Client: One glutamate on the target, a DUF7668 domain-containing protein, is met by loops from both chains of this antibody Fv. How do swaps around that site affect binding?

Target: MDNQTFEQIKKATREVEIALVNGDYISVDSSARKSRLTGEEIKNAIDKYGGKLSLSPESTYNNIYTIEIENSNPKAWAVDLDLWTNGKLSDLTAQLTVVAEERGFIGLIDDIHVL

Starting design: VH: QVQLVQSGAEVKKPGSSVKVSCKASGYTFTNFVLHWVRQAPGQGLEWIGYIIPGNGNAEYNQKFKDKATITADESTNTAYMELSSLRSEDTAVYYCARETFGLDYWGQGTLVTVSS VL: DIQMTQSPSTLSASVGDRVTITCSASSSVFFLHWYQQKPGKAPKLLIYTADTLQSGVPARFSGSGSGTEFTLTISSLQPDDFATYYCHQQDSTPYTFGQGTKVEVK

This is the structural model for those sequences.
């Protein structure tokens, strides 16, 4: 995976993290493509886990887990976003599909669960 | 509307200490990393460190590790930075700032003047 | 440590000019941000991740670059744009700023 592609994946992933930390479930639900979960389902999953989401420092993004999805059109990657709660890395994970759209990469939430 | 409101200007003698406050409003304080940045008169910006308010862990620029102590109080939505053993070269404006992409909101700055 | 070097240090320009400021990093950075600061005021975020305009920032500002070389452009300088501009990286601690570029009236 080339560096420019990885940079766009990081950006799209952090946009999702910021939206979740802000409680902006409408933004995540209504991005250019419909996420697999509704904003209400996303909110409920986070609320049931407990604690408060915290935004990770930018310096942590060099190690995000990313796998190219074979035969995807548009090109897409599976990304695990490990969420922070109460200022610490948690075992709550958002599984994303990041899609290369013409206007830029977008992150779609497929699931939120405990590993 | 996100706001970071800092404590007022301080005039200190060398060898003393000062504690600057940064009160957050308009967002959930514990959800975002909060940074401290200084600017000496006529100089550029210099990163001091950050705090993760949700757990109280701080990260420091090595240059300031023995100078600055960064803390947070969740109950008052306030971050603090204490500067110890003040010297004249510690004279600067000190800013707090919130991280999202970069530092999207800044406090108004606190001038700390150290003079004999 | 990642060193950030801006060029030029000072730039004299007139209203309507196209202004270009460069920032060079000693190693590759992605979280590259640009700030504007006016005398007596806190810095203001203009552009994040090299090329994305912060909400509320006028469209005459743009950013470009990747890796180690980055550019801030003001397409048509306005009176409000006379200020000092800083680049900033948050890829690796210690986080570092460029030394600043002062844009002043010609």
């Amino acid at each position: 995976m080339d560096n420019q592609t990885f940079e766009q994946i990081k950006k799209a992933t952090r946009e999702v993290e910021i939206a979740l930390v802000n409680g902006d479930y409408i933004s995540v639900d209504s991005s250019a493509r419909k996420s697999r979960l509704t904003g209400e389902e996303i909110k409920n999953a986070i609320d049931k886990y407990g604690g408060k989401l915290s935004l990770s420092p930018e310096s942590t993004y060099n190690n995000i887990y990313t796998i190219e999805i074979e035969n995807s059109n548009p090109k897409a990657w599976a990304v695990d976003l490990d969420l922070w709660t109460n200022g610490k890395l948690s075992d709550l994970t958002a599984q994303l599909t990041v899609v290369a759209e013409e206007r830029g990469f977008i992150g779609l939430i497929d699931d939120i669960h405990v590993l | 509307q996100v706001q970071l409101v800092q404590s007022g200007a301080e005039v200190k003698k060398p060898g003393s200490s000062v504690k600057v406050s940064c009160k957050a409003s308009g967002y959930t304080f514990t959800n975002f990393v909060l940074h401290w940045v200084r600017q000496a008169p006529g100089q550029g910006l210099e990163w001091i460190g950050y705090i993760i308010p949700g757990n109280g862990n701080a990260e420091y620029n090595q240059k300031f590790k023995d100078k600055a102590t960064i803390t947070a109080d969740e109950s008052t939505n306030t971050a603090y930075m204490e500067l110890s053993s003040l010297r004249s070269e510690d004279t600067a404006v000190y800013y707090c700032a919130r991280e999202t992409f970069g530092l999207d909101y800044w406090g108004q700055g606190t001038l700390v003047t150290v003079s004999s | 440590d990642i060193q950030m070097t801006q060029s030029p240090s000072t730039l004299s320009a007139s209203v309507g000019d196209r202004v270009t400021i460069t920032c060079s990093a000693s190693s590759s950075v992605f979280f590259l941000h640009w700030y504007q600061q006016k005398p007596g005021k806190a810095p203001k975020l203009l552009i994040y991740t090299a090329d994305t305009l912060q909400s509320g920032v006028p469209a005459r500002f743009s950013g470009s670059g990747s890796g180690t070389e980055f550019t801030l452009t003001i397409s048509s300088l306005q009176p409000d744009d006379f200020a000092t501009y800083y680049c900033h990286q948050q890829d690796s601690t210690p986080y570092t700023f460029g030394q600043g570029t002062k844009v002043e009236v010609k």

Consultant: Every structure and binding effect here comes from computation, not measurement. Numbering is sequential along each chain rather than by an antibody scheme. Binder residues carry VH or VL, and unlabelled residues are the target's.

Client: Start with VH Ile52Leu, in CDR-H2, where the isoleucine rests against Gly87. How would you characterise its effect?

Consultant: Favourable: predicted binding improves, and this becomes the running best. The leucine keeps Gly87 and also reaches Trp84, while VL Thr52 stops packing against Lys11. Branching farther from the backbone probably helps the side chain meet the aromatic ring.

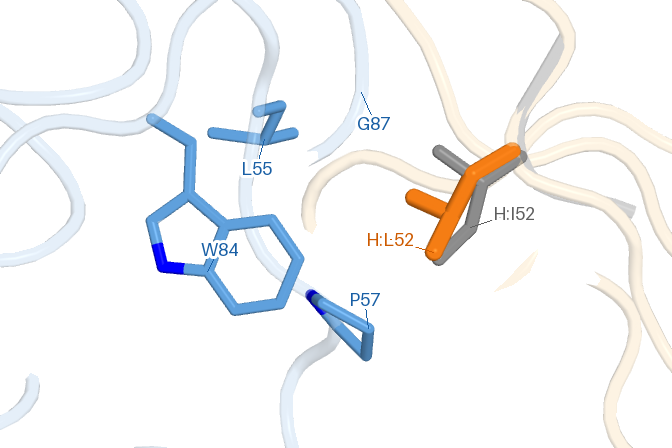
VH Ile52Leu beside Leu55, Pro57, Trp84 and Gly87, with the old side chain gray, the new one orange and target residues blue. Throughout, dashed lines are the polar contacts of just the one model drawn; a bond that most other predictions lack is treated as absent in the text.

Client: Next is VH Asn31Ser + VL Gln90Ala. The CDR-H1 asparagine touches Val21 and hydrogen-bonds to its backbone, and the CDR-L3 glutamine hydrogen-bonds to Glu58. Is the result a worse binder?

Consultant: No, it is predicted to bind better, and both swaps carry forward. The serine bonds to the Leu53 backbone and retains a main-chain bond with Leu55. The alanine still touches Glu58, without the hydrogen bond, and the VL Asp91 backbone gains a bond to Asn62. Smaller side chains may let the loops settle, though neither swap can take the credit alone.

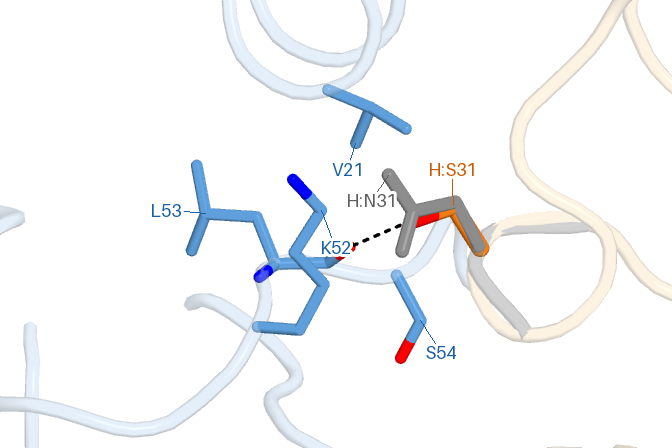
VH Asn31Ser with Val21, Lys52, Leu53 and Ser54.

Client: In VL Phe31His + VL Thr93Ile, the CDR-L1 phenylalanine lies against Arg14, Glu58 and Tyr61, while the threonine only grazes Ser59. Does this step tighten or loosen the modelled complex?

Consultant: It loosens it, so the running best stands. The histidine bonds to the Glu58 backbone and keeps Tyr61 but loses Arg14. The isoleucine stays peripheral. A smaller, more polar ring may cover the arginine less well.

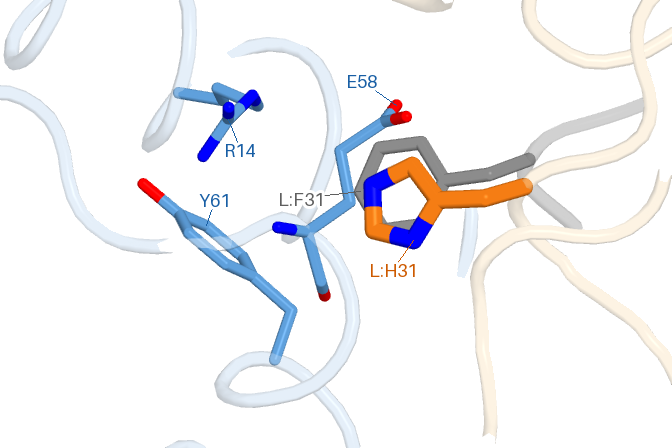
VL Phe31His with Arg14, Glu58 and Tyr61.

Client: What is the effect of VH Glu99Pro + VL Ser92Asp? The CDR-H3 glutamate forms a salt bridge with Arg14, touches Pro57 and bonds to the backbone of Glu58, despite their like charges. The serine just brushes Ser59.

Consultant: Strongly unfavourable: predicted binding suffers greatly. No reliable pose emerges, so contacts cannot explain it. Proline removes a polar side chain and restricts the backbone, which could distort CDR-H3, while aspartate adds negative charge near an acidic residue.

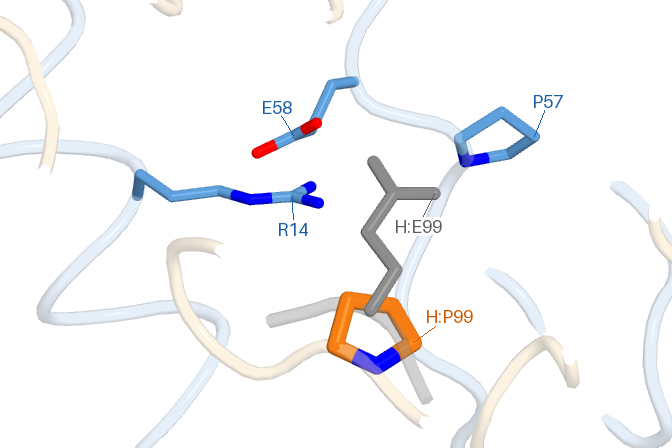
VH Glu99Pro with Arg14, Pro57 and Glu58.

Client: VL Phe31Tyr + VL Asp51Glu changes the ring over Arg14, Glu58 and Tyr61, and the CDR-L2 aspartate paired with Lys11. Does it bind worse than the running best?

Consultant: Yes, far worse in the prediction, with no trustworthy placement on the target. Both swaps look conservative, but the hydroxyl may lack room, or the longer acid may misalign the salt bridge.

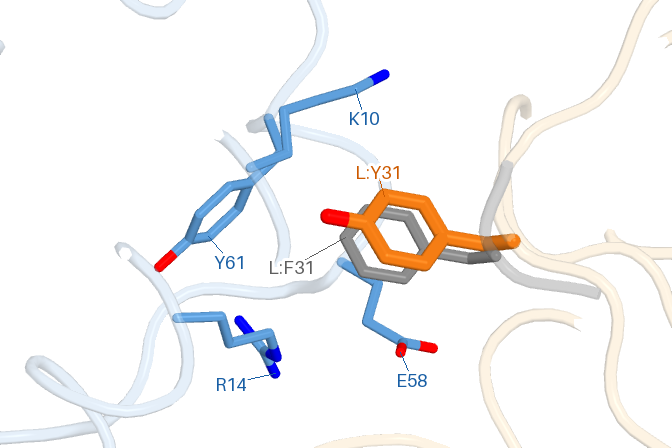
VL Phe31Tyr laid onto the earlier design's pose, with Lys10, Arg14, Glu58 and Tyr61.

Client: Take VH Gly54Arg + VH Gly102Ala. The first glycine skims Asn86 and Gly87, and the second bonds through its backbone to Glu58. Is the modelled complex tighter or looser?

Consultant: Much looser, and its geometry is too uncertain to read. Glycine fits tight spaces and unusual turns, so a side chain at either position could disrupt its loop.

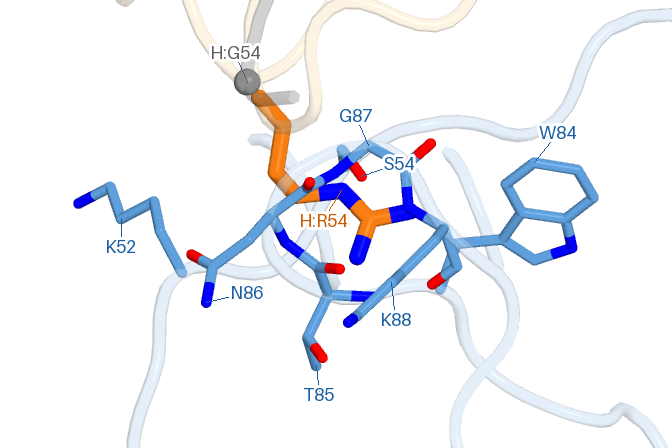
VH Gly54Arg laid onto the earlier design's pose, with Lys52, Ser54 and Trp84 through Lys88.

Client: How would you describe VH Thr30Gln + VH Ser31Asp? The threonine lightly meets Lys52 and Ser54, and the serine bonds to the backbones of Leu53 and Leu55.

Consultant: Unfavourable: computed binding suffers. The aspartate gains a salt bridge with Lys52 and touches Asn86, while the glutamine grazes Asn86 and Gly87. However, the serine's bonds disappear, VH Phe32 leaves Val21 and Leu55, and VH Tyr50 leaves Pro57. The new charge pair apparently cannot repay those losses.

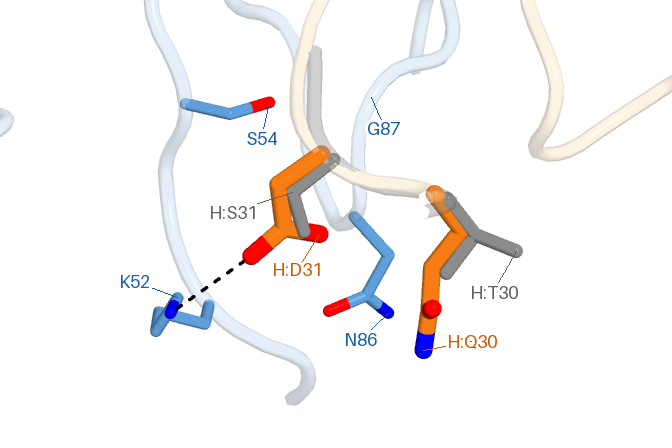
VH Thr30Gln + VH Ser31Asp with Lys52, Ser54, Asn86 and Gly87, the old binder laid onto the new pose.

Client: VH Ser31Phe + VH Phe101Tyr replaces that same serine and the CDR-H3 ring nestled among Lys11, Arg14, Glu15 and Ile18. Is this a worse binder?

Consultant: Yes, it is predicted to bind far worse. VH Phe31 touches Lys52 and keeps the Leu55 bond, but VH Tyr101 retains only Ile18. That helix face probably favors a plain ring against the hydrocarbon stems of its charged residues, although the partner swap may contribute.

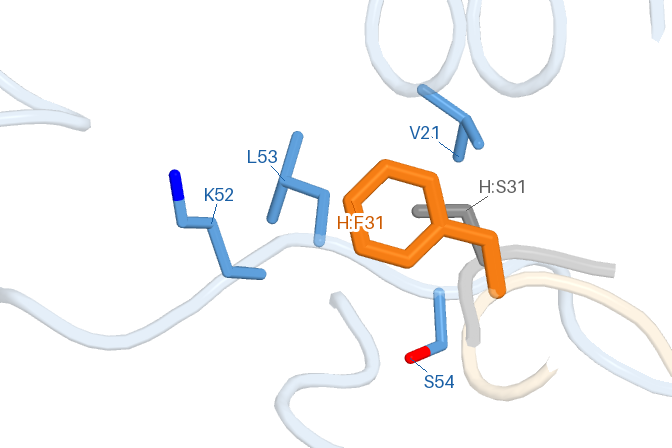
VH Ser31Phe with Val21, Lys52, Leu53 and Ser54.

Client: VH Ser31Asn + VH Leu52Ile restores two starting residues. The serine bonds to Leu53 and Leu55, and the leucine now sits against Pro57 and Gly87. Does the complex tighten or loosen?

Consultant: It loosens in the model. The asparagine returns to Val21, the isoleucine touches Trp84 and Gly87, and VH Glu99 loses its salt bridge with Arg14. Since isoleucine can reach Trp84 too, leucine's earlier advantage probably reflects overall fit more than that contact.

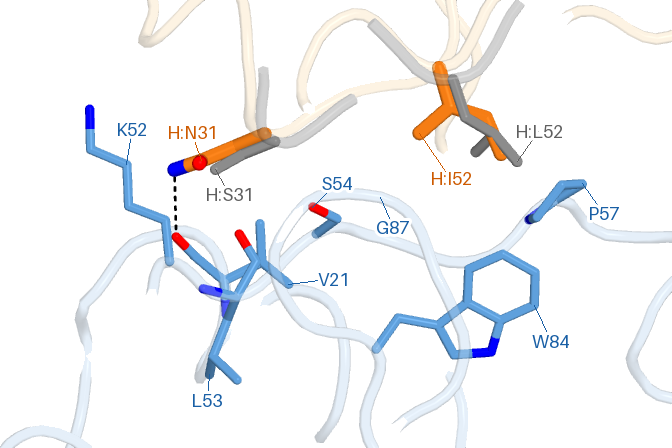
VH Ser31Asn + VH Leu52Ile with Val21, Leu53, Pro57, Trp84 and Gly87.

Client: Characterise VH Gly102Gln + VL Tyr95Leu. The glycine's backbone bonds to Glu58, and the CDR-L3 tyrosine leans on Ser59 and bonds to the backbones of Glu58 and Ser59.

Consultant: Very unfavourable: predicted binding falls sharply, leaving no dependable pose. Leucine lacks the tyrosine's hydroxyl, and glutamine may crowd the approach to Glu58. Both steps that replace VH Gly102 fare badly, which suggests that it matters, though neither isolates it.

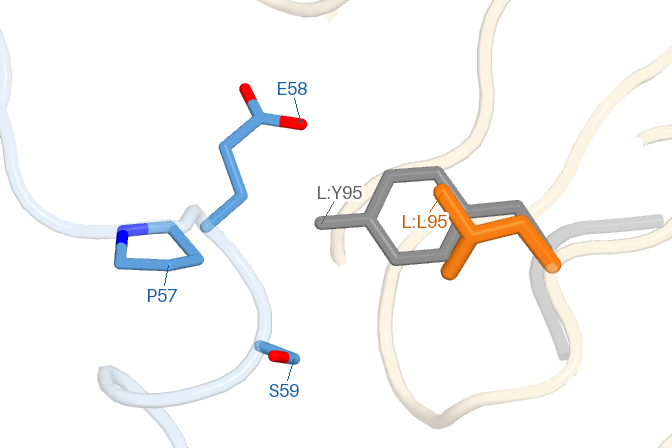
VL Tyr95Leu with Pro57, Glu58 and Ser59.

Client: With VH Leu52Ile + VL Ala90Gln, we replace the leucine on Pro57 and Gly87, and the alanine that touches Glu58 and shares a main-chain bond with Ser59. Is binding worse?

Consultant: Yes, it is expected to be worse. The glutamine regains its Glu58 hydrogen bond but loses the Ser59 one, and the VL Asp91 bond to Asn62 goes too. The isoleucine keeps only Gly87, while VH Val33 and VH Tyr50 come off Pro57. Uncovering that proline plausibly costs more than the restored bond provides.

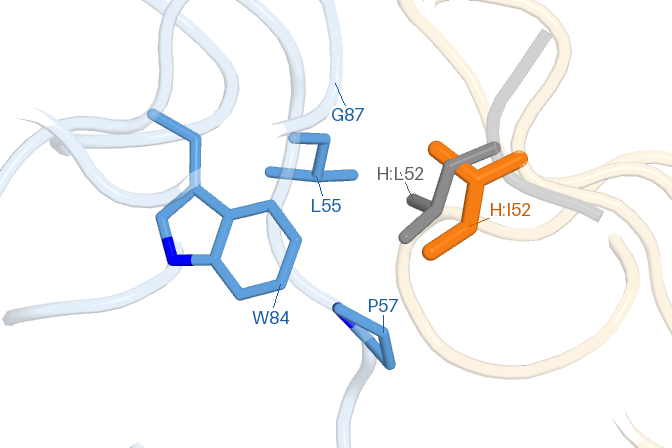
VH Leu52Ile with Leu55, Pro57, Trp84 and Gly87.

Client: Does VH Ser31Tyr + VL Phe30Tyr tighten or loosen things? The serine holds the Leu53 and Leu55 backbones, and the phenylalanine lies along Glu7, Lys10 and Lys11.

Consultant: Neither: modelled binding is about the same, and the running best stays. The pose does shift, putting VH Tyr31 on Asn86 and Gly87, and VL Tyr30 on Lys11 and Arg14. VH Phe32 leaves Val21 and Leu55, VH Phe101 picks up Leu55, and VH Tyr50 trades Pro57 for Ser59. The gains and losses seem to cancel.

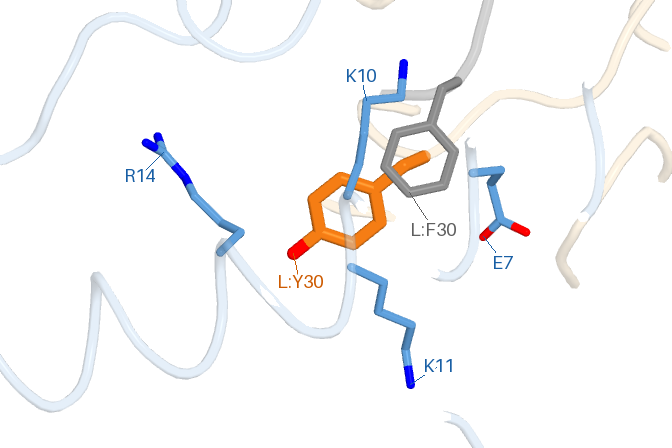
VL Phe30Tyr with Glu7, Lys10, Lys11 and Arg14.

Client: What effect does VH Ser31Val + VL Asp91Thr have? The serine has those same bonds to Leu53 and Leu55, and the CDR-L3 aspartate bonds through its backbone to Asn62.

Consultant: A favourable one: predicted binding improves, and this is the new running best. The valine packs against Val21 and Lys52 while keeping the Leu55 bond, and the threonine preserves the Asn62 bond. VL Phe30 exchanges Lys11 for Tyr61 and Asn62, VL Phe31 adds Lys10, and VL Ala90 loses its Ser59 bond. A compact nonpolar side chain likely suits Val21 and the lysine's stem, but the VL rearrangement could matter as much.

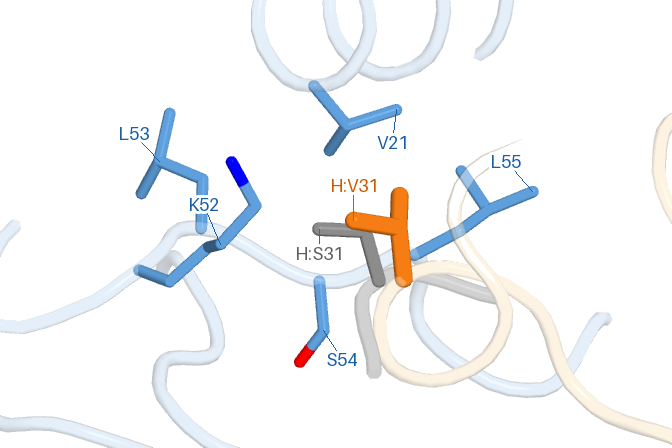
VH Ser31Val with Val21 and Lys52 through Leu55.

Client: In VL Thr49Ile + VL Thr93Ser, the first threonine, in CDR-L2, rests on Lys11 and the second hardly reaches Ser59. Is the design worse for it?

Consultant: Yes, far worse by prediction. The isoleucine still meets Lys11, and the serine makes no lasting contact. Elsewhere, VH Phe101 loses Lys11, VH Glu99 loses Pro57 and VL Phe30 loses Tyr61. Extra bulk beside the lysine may disturb its neighbours, though the contacts only partly explain so large a drop.

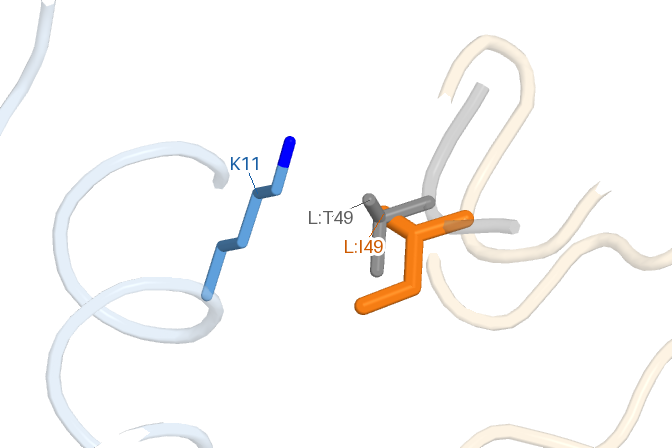
VL Thr49Ile with Lys11.

Client: VH Val31Asn + VL Thr91Asp replaces the valine on Val21 and Lys52, and the threonine bonded to Asn62. Tighter or looser in the model?

Consultant: Looser. The asparagine bonds to the Val21 backbone but misses Lys52, and the aspartate keeps the Asn62 bond. VL Phe30 returns from Tyr61 and Asn62 to Lys11, VL Phe31 loses Lys10, and VL Ala90 regains its Ser59 bond. Here the broader packing appears to be worth more than the recovered hydrogen bonds.

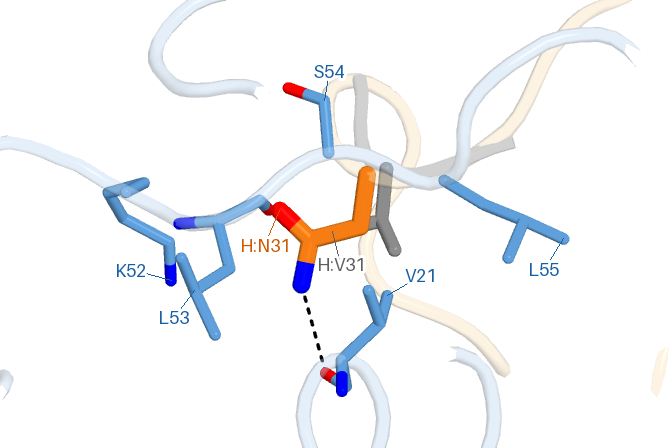
VH Val31Asn with Val21 and Lys52 through Leu55.

Client: How would you characterise VL Thr49Gln + VL Thr52Ala? The first threonine packs against Lys11, and the second hydrogen-bonds to it.

Consultant: Unfavourable: computed binding suffers. The glutamine stays against Lys11, but the alanine scarcely reaches it and VH Phe101 loses it, although VL Ala90 recovers its Ser59 bond. Removing the hydroxyl and lengthening its neighbour probably spoils the fit around the lysine.

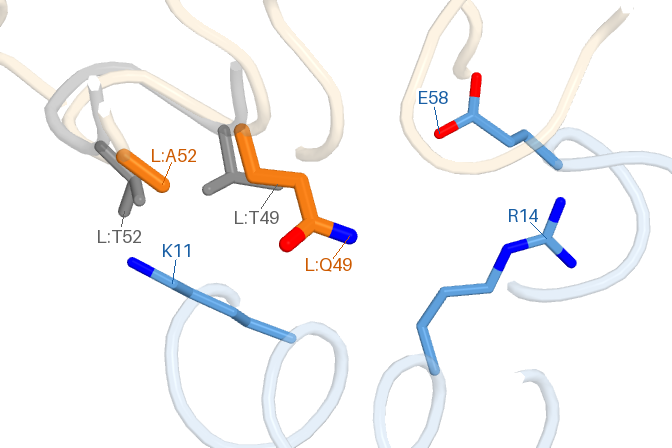
VL Thr49Gln + VL Thr52Ala with Lys11, Arg14 and Glu58.

Client: Which design comes out best overall?

Consultant: The one carrying VH Asn31Val + VH Ile52Leu + VL Gln90Ala + VL Asp91Thr. It is predicted to bind far better than the start, with a confidently modelled interface.

Final design: VH: QVQLVQSGAEVKKPGSSVKVSCKASGYTFTVFVLHWVRQAPGQGLEWIGYILPGNGNAEYNQKFKDKATITADESTNTAYMELSSLRSEDTAVYYCARETFGLDYWGQGTLVTVSS VL: DIQMTQSPSTLSASVGDRVTITCSASSSVFFLHWYQQKPGKAPKLLIYTADTLQSGVPARFSGSGSGTEFTLTISSLQPDDFATYYCHQATSTPYTFGQGTKVEVK

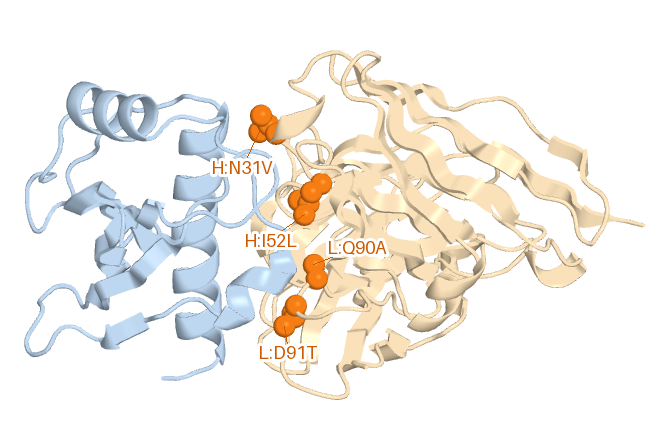
The whole final complex, with the target pale blue, the binder pale orange and side chains that differ from the start as orange spheres.

Client: So what does this target want from a binder?

Consultant: The predictions favor modest nonpolar side chains that fit closely: valine at VH 31 against Val21 and Lys52, and leucine at VH 52 against Pro57, Trp84 and Gly87, with VH Val33 and VH Tyr50 also covering the proline. Around Glu58 and Ser59, they favor a small VL Ala90 beside VL Thr91, and keeping the hydrogen bonds from VH Glu99, VH Gly102 and VL Tyr95. Along the helix bearing Lys11 and Arg14, they favor phenylalanines at VH 101 and VL 31, with VL Thr49, VL Asp51 and VL Thr52 surrounding the lysine.

They argue against making those two rings more polar, adding a side chain at VH 102, putting proline at VH 99, enlarging the CDR-L2 residues beside Lys11, or giving up packing for an extra polar bond. Only VH Ile52Leu is tested alone, so the other preferences are inferences from paired swaps and modelled contacts.